Scientist: The target is translation initiation factor IF-3 from the Parcubacteria group: MNPKTKINHQIRAKELRVLTDTGENYGVLSLSEALAKAQELGLDLIEISPNAEPPVAKIMDYGKFQYQQSKKLKEAKSRAHVTETKSLQVKIGTSEHDLELKAKNASKWLKEGHRVKINLFLVGRSKYAEMDFKKERLGRVLTLISEEYKIAGEPVKSPKGLTIILERAAKK

The starting design is a minibinder of 64 residues: SYYELFLIVIYYGLEANAWYDKSTINFMIEMSEDYLKYLKNKGIDDEELIAFIKEIIEKLKEKQ

Co-folded model of the target and the binder:
Amino acid sequence: MNPKTKINHQIRAKELRVLTDTGENYGVLSLSEALAKAQELGLDLIEISPNAEPPVAKIMDYGKFQYQQSKKLKEAKSRAHVTETKSLQVKIGTSEHDLELKAKNASKWLKEGHRVKINLFLVGRSKYAEMDFKKERLGRVLTLISEEYKIAGEPVKSPKGLTIILERAAKK
Amino acid sequence: SYYELFLIVIYYGLEANAWYDKSTINFMIEMSEDYLKYLKNKGIDDEELIAFIKEIIEKLKEKQ
């Protein structure tokens, strides 16, 4: 949010595209015409887009404008704060109990709107070549996650195995 | 191997009924078909593995 919103006689632009709070468009007015219109309505002339050509101004009560901007900023900060990427690791030696705990954490994080990065490790003695029951367990965490999810993009090869990203599936 | 890791992710994603977009489905089909080609080129005749990969390809095609 930028702090120096100009109103009324603070506005220096010669012409402005003028809108009302209800979305009516008065077109391009001179500064004096725009000020006169705001005064006629008993409202303020607020320069909302100073970098537009011509700048855009809105006729509305300044107190109401400040309240709406504060509310929008608070909502944006809340959304930005919630979304993180959480990581977990799965190895061939991971027990069923530990897989269940990892899946529970992943489910919680997905429900909270986070992304979940899963690193599947195939290093050490378990690195050798064939599909067998030991390697089957690497993927079981995906079936144990209780929250609906999508696999975001293509799985990525890493030095020690494979990395996948899960995102919360859009719930309605 | 790299193919094995992809197969594990694909299989368990399908078991979990995870959501995929169309480009991801196509990528997974291509990787699975490349794995079959790799096995053929190496002379690996593991019938169970080949059948398993073919089953996964069919399941992926159902989601296209």

How does it sit on the target?

Colleague: It has no reliable placement, so there is no interface to describe yet. Every structure and binding outcome here is computed, not measured.

Scientist: What does W19→E do, in a loop of the binder?

Colleague: Predicted binding is reduced. A large aromatic side chain gives way to an acidic one, but neither design docks convincingly, so contacts cannot tell us why. The starting design remains the incumbent, our best so far.

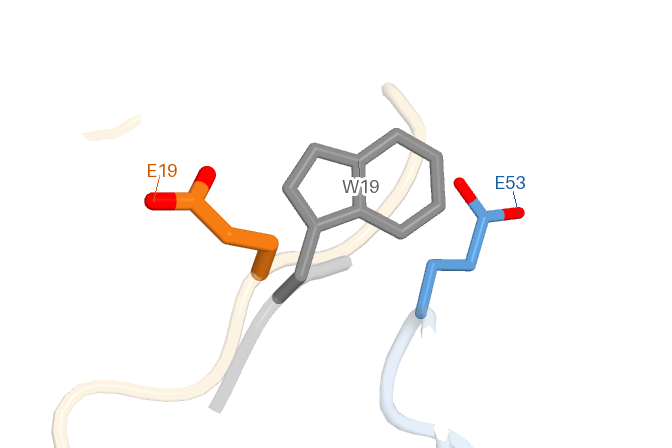
W19→E near target E53, with the old binder laid onto the new pose, the old side chain in gray, the new in orange and the target's residues in blue. These views use one predicted model apiece and draw its polar contacts as dashes; the text counts only contacts that most of the models share.

Scientist: And Y2→M, at the start of the first helix?

Colleague: That variant is a poorer predicted binder. Methionine offers a flexible nonpolar chain in place of a ring and hydroxyl. The binder's position is uncertain either way, so I cannot point to a lost interaction.

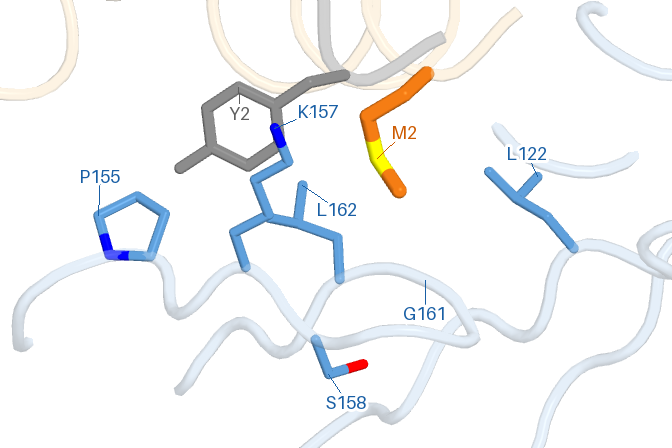
Y2→M with target residues L122, P155, K157, S158, G161 and L162.

Scientist: How about F27→H in the second helix?

Colleague: It reduces predicted binding too. Histidine keeps a ring, though a smaller and more polar one. Again, there is no dependable pose to interpret.

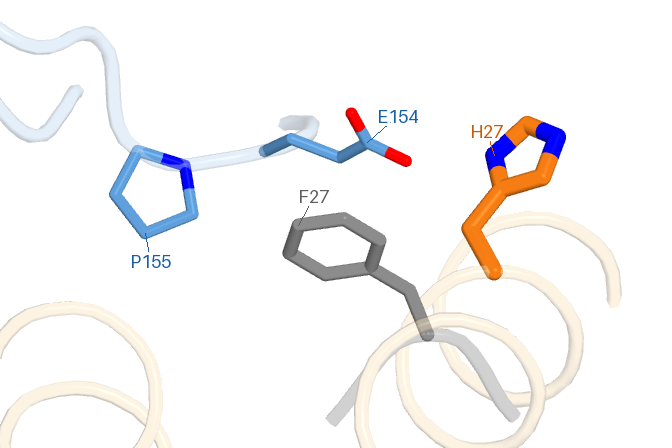
F27→H beside target E154 and P155.

Scientist: What comes of G13→A in the first helix?

Colleague: A poorer predicted binder. Alanine generally suits a helix better than glycine, but the added methyl group brings no benefit here, and the docking stays unresolved.

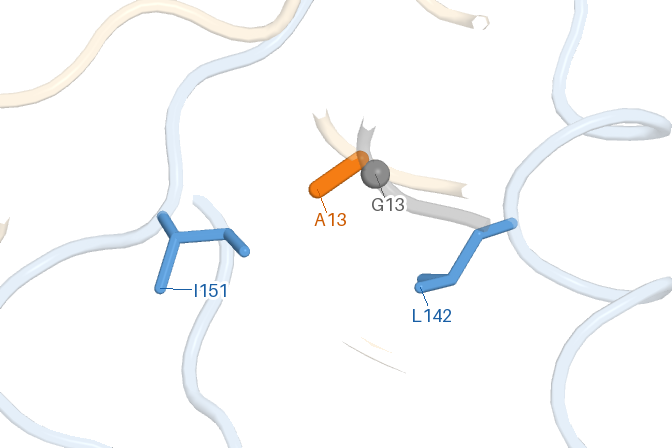
G13→A with target L142 and I151.

Scientist: And F6→Q, in the same helix?

Colleague: Predicted binding is reduced, so the starting design stays. Trading a hydrophobic ring for a polar amide may remove useful surface, although that is a guess while neither design has a settled position.

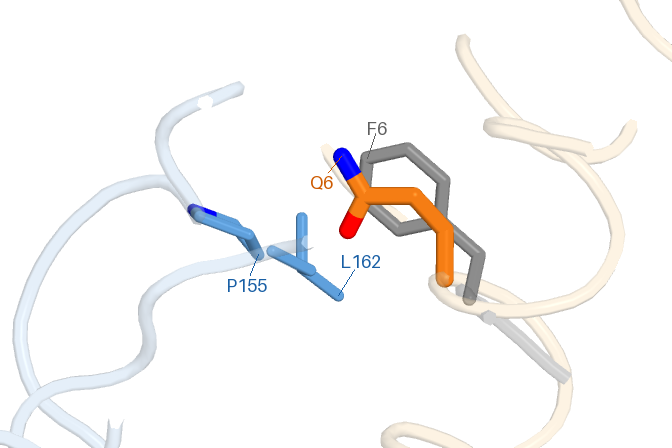
F6→Q near target P155 and L162.

Scientist: What about L7→F/Y12→M/Y20→F, two swaps in the first helix and one in the following loop?

Colleague: This is a better predicted binder, and it becomes the incumbent with all three swaps. It also takes up a defined pose. Binder M12 rests against G139 and L142 on a target helix, and binder F20 meets I151 on a target strand, while binder F7 makes no consistent contact. Replacing the tyrosines removes two hydroxyls, which plausibly suits those nonpolar surfaces. Since the swaps arrive together, none can take the credit alone.

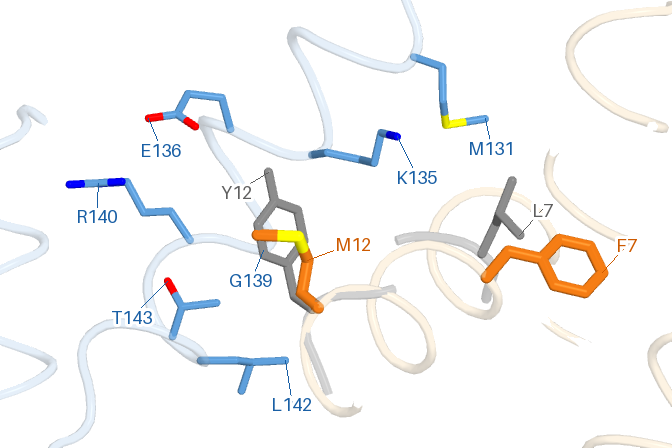
Y12→M and L7→F with target residues including M131, K135, G139, L142 and T143.

Scientist: On that new incumbent, what does F6→W do?

Colleague: Predicted binding is essentially unchanged, and F6 is retained. Both rings lie against target P155. Aromatic faces pair well with proline, and the larger ring apparently fits without adding much.

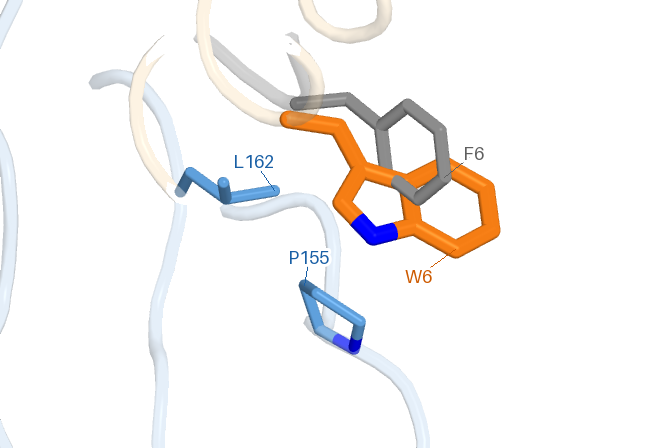
F6→W alongside target P155 and L162.

Scientist: How does F52→E fare, in the third helix?

Colleague: Predicted binding is greatly improved, and E52 is carried forward. The phenylalanine lies against target M131 and K135, whereas the glutamate forms a salt bridge with K135. Matching that lysine's charge seems more valuable than covering it with a ring. Contacts also change elsewhere: binder Y2 leaves target L162 and gains a hydrogen bond to the backbone of target S158, while binder F6 picks up target K157 and L162. The benefit may therefore extend beyond the salt bridge.

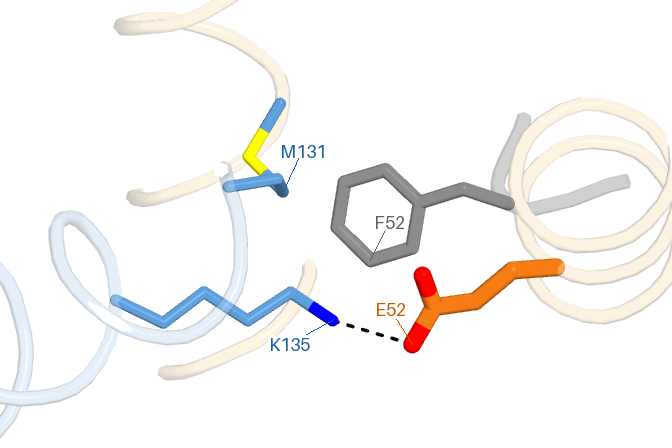
F52→E with target M131 and K135.

Scientist: Back in the first helix, what about F6→K?

Colleague: It makes a far poorer predicted binder. In the incumbent, F6 touches target P155, K157 and L162, and lysine keeps only L162. Binder T24 also loses its hydrogen bond to the backbone of target G153. A positive charge near target K157 may add to the cost. With glutamine also unfavorable and tryptophan tolerated, this position appears to want an aromatic ring.

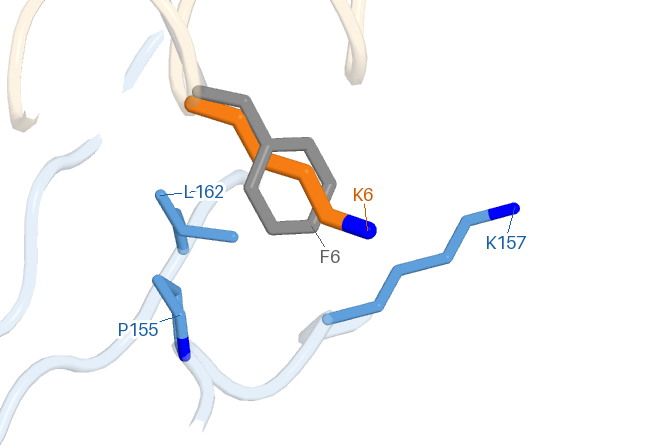
F6→K among target P155, K157 and L162.

Scientist: And I8→H, two residues along?

Colleague: Predicted binding is sharply reduced. Binder I8 nestles against target M131, K134 and K135, and with histidine the binder can no longer be placed reliably. Lysines have long hydrocarbon stems beneath their charged tips, so these two and the methionine probably form a greasy patch that suits isoleucine better than a polar ring.

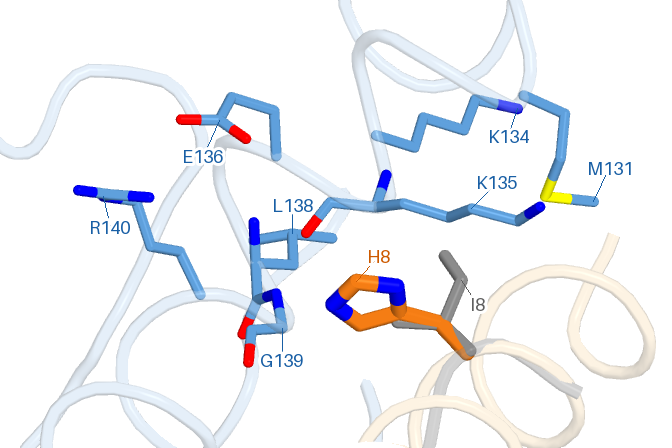
I8→H, with the variant laid onto the earlier design's pose, near target residues including M131, K134, K135 and L138.

Scientist: What happens with I8→E/V9→I/E52→Q, across the first and third helices?

Colleague: The result is a much poorer predicted binder, with no trustworthy pose. In the incumbent, I8 covers that same patch, V9 touches target I164, and E52 pairs with target K135. The variant puts a charge at the first site, adds bulk at the second and removes the charge from the third. Any of these could hurt, and their effects cannot be separated.

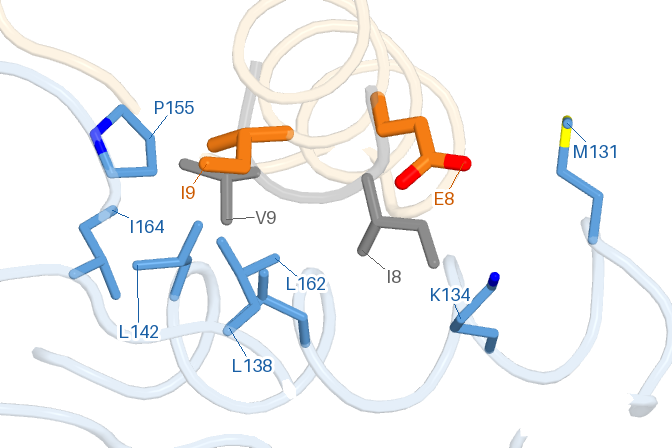
V9→I and I8→E with target residues including M131, K134, L138 and I164.

Scientist: And F7→I/Y11→V/E52→M, in those same helices?

Colleague: Here too predicted binding is greatly reduced. The incumbent's F7 now rests on target M131, with its Y11 against target K135, but the variant has no clear docking position. Two aromatic residues become smaller, beta-branched ones that favor helices less, and methionine cannot form the salt bridge that binder E52 makes. The combination probably weakens the hold on the target helix, though no single swap can be blamed.

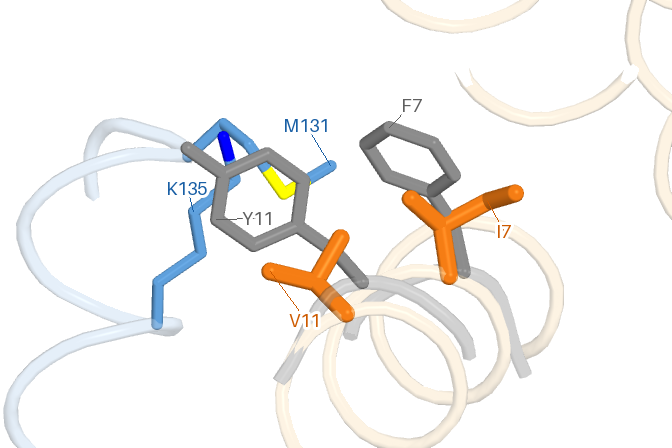
F7→I and Y11→V beside target M131 and K135, with the variant laid onto the earlier design's pose.

Scientist: What does V9→L do on its own?

Colleague: It reduces predicted binding, so V9 stays. Leucine keeps valine's contact with target I164 and also reaches target P155, while binder A16 gains a contact with target L142. Those additions do not explain the decline, and they show that touching more of the target need not make a better design.

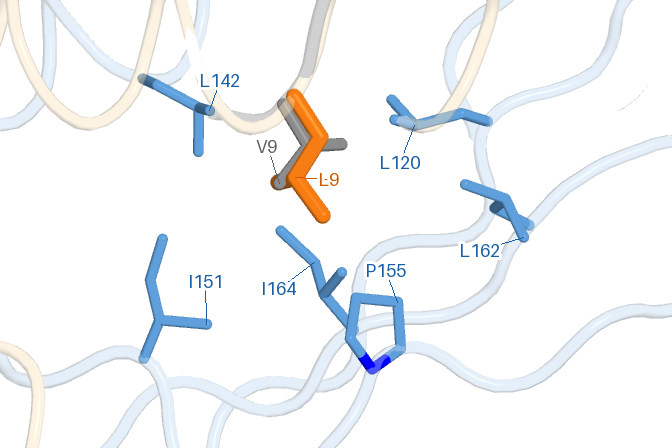
V9→L with target L120, L142, I151, P155, L162 and I164.

Scientist: What about the loop swap W19→E, this time on the current incumbent?

Colleague: Now it gives a better predicted binder, and E19 joins the incumbent. Either residue makes backbone-to-backbone hydrogen bonds with target Y149 and I151 and lies against target K150. Tryptophan's contact with target K172 disappears, and binder E48 comes close to the like-charged target D132, neither of which is an obvious gain. Glutamate may suit the lysine-bearing surroundings, although it forms no modelled salt bridge. Since the same swap sets the starting design back, its value seems to depend on the rest of the interface being in place.

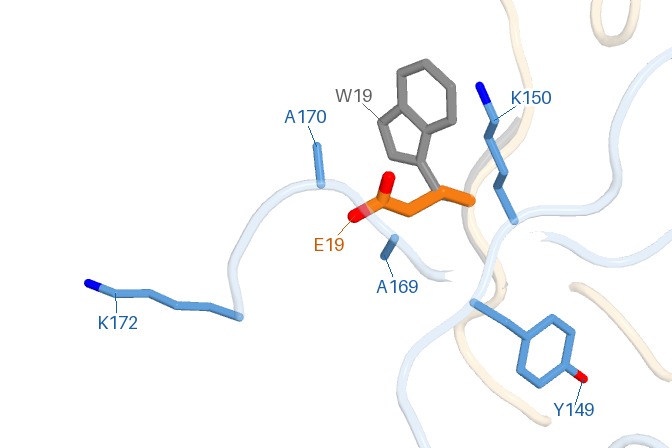
W19→E with target Y149, K150, A169, A170 and K172.

Scientist: How does E4→K turn out, early in the first helix?

Colleague: That variant is a far poorer predicted binder. Binder E4 leans on target M131 and forms a salt bridge with target K134, and after the swap the pose becomes uncertain. The likely cause is that reversing the charge turns attraction into repulsion.

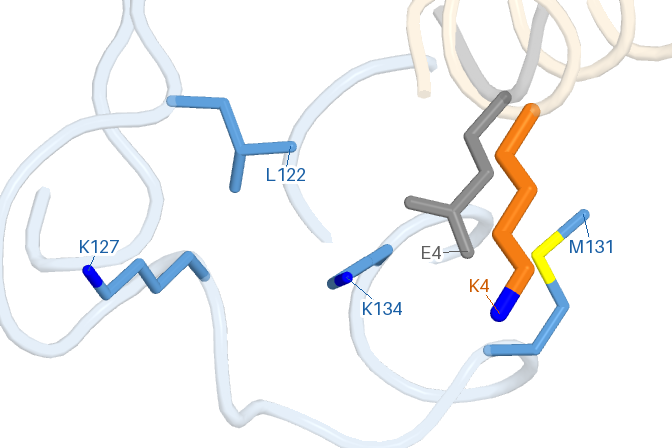
E4→K near target L122, K127, M131 and K134.

Scientist: And A18→F, in the loop?

Colleague: Predicted binding is reduced by a wide margin. Binder A18 tucks against target Y149 and I151, while the phenylalanine variant finds no convincing fit. A bulky ring may not have room there, and could disturb the backbone hydrogen bonds made by neighboring binder E19.

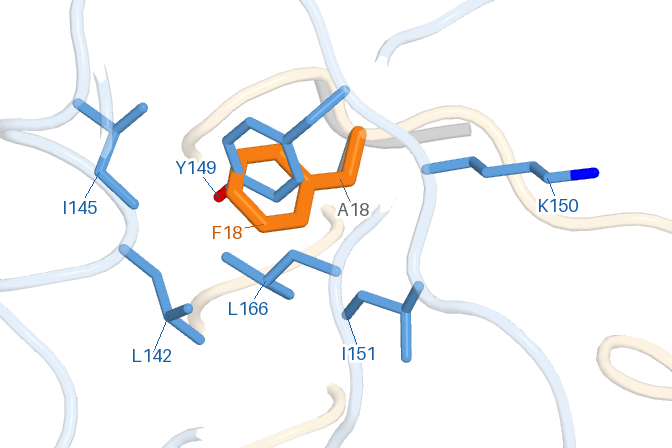
A18→F, with the variant laid onto the earlier design's pose, among target L142, I145, Y149, K150, I151 and L166.

Scientist: What does T24→Q do in the second helix?

Colleague: It yields a much poorer predicted binder, and the incumbent stands. Threonine sits against target G153 and hydrogen-bonds to its backbone. Glutamine keeps that bond and adds one to the backbone of target I151, but gives up the close packing. Binder E19 gains target A169, yet binder F7, E15 and A18 lose their contacts with target K135, T143 and I151, respectively. The longer side chain may make its extra bond at the price of shifting the wider interface.

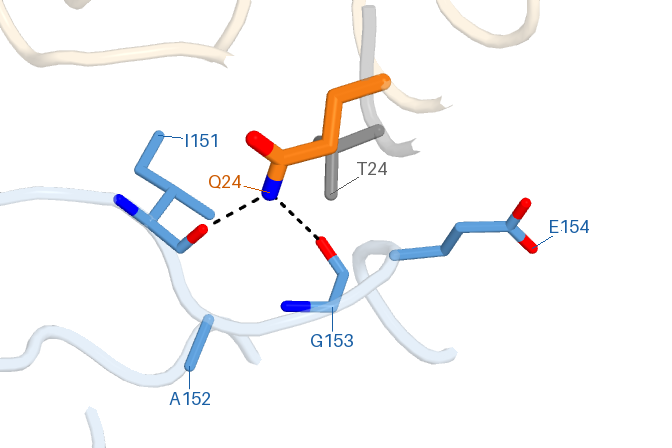
T24→Q beside target I151, A152, G153 and E154.

Scientist: Which design comes out best overall?

Colleague: The one carrying L7→F/Y12→M/W19→E/Y20→F/F52→E. It is a far better predicted binder than the start, and its interface is modelled with confidence. Its sequence is: SYYELFFIVIYMGLEANAEFDKSTINFMIEMSEDYLKYLKNKGIDDEELIAEIKEIIEKLKEKQ

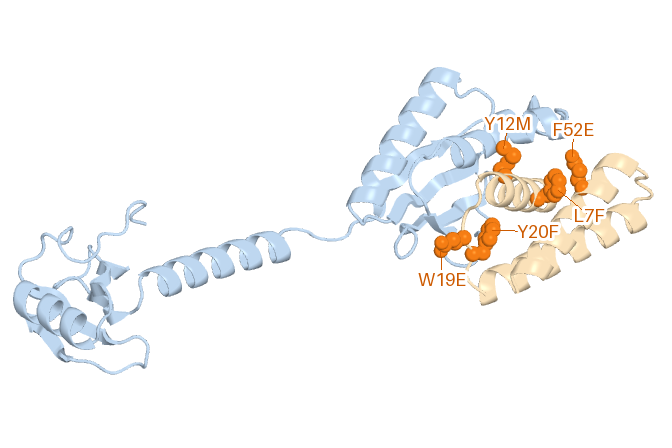
The whole final complex, with the target in pale blue, the binder in pale orange and the side chains that differ from the start as orange spheres.

Scientist: So what does this target want from a binder?

Colleague: The predictions favor a largely hydrophobic first helix lying against both the target's helix and its strands and loops. That means an aromatic ring at binder position 6 against target P155, a nonpolar side chain such as isoleucine at position 8 against target M131 and the nearby lysine stems, and a compact valine at position 9 against target I164. Binder F7, Y11, M12 and F20 extend the packing, though their individual contributions are not isolated.

Around that core, they favor acids facing the target's lysines: binder E4 with target K134, binder E52 with target K135, and binder D21 with target K150. The binder's loop pairs its backbone with target Y149 and I151, and does best with a small residue at 18 and, once the pose is established, glutamate at 19. Just beyond it, binder T24 supplies a short hydrogen-bonding side chain for target G153.

They disfavor polar or charged replacements at binder positions 6 and 8, a positive charge at 4, and extra bulk at 9, 18 or 24, even where a larger side chain makes a new contact.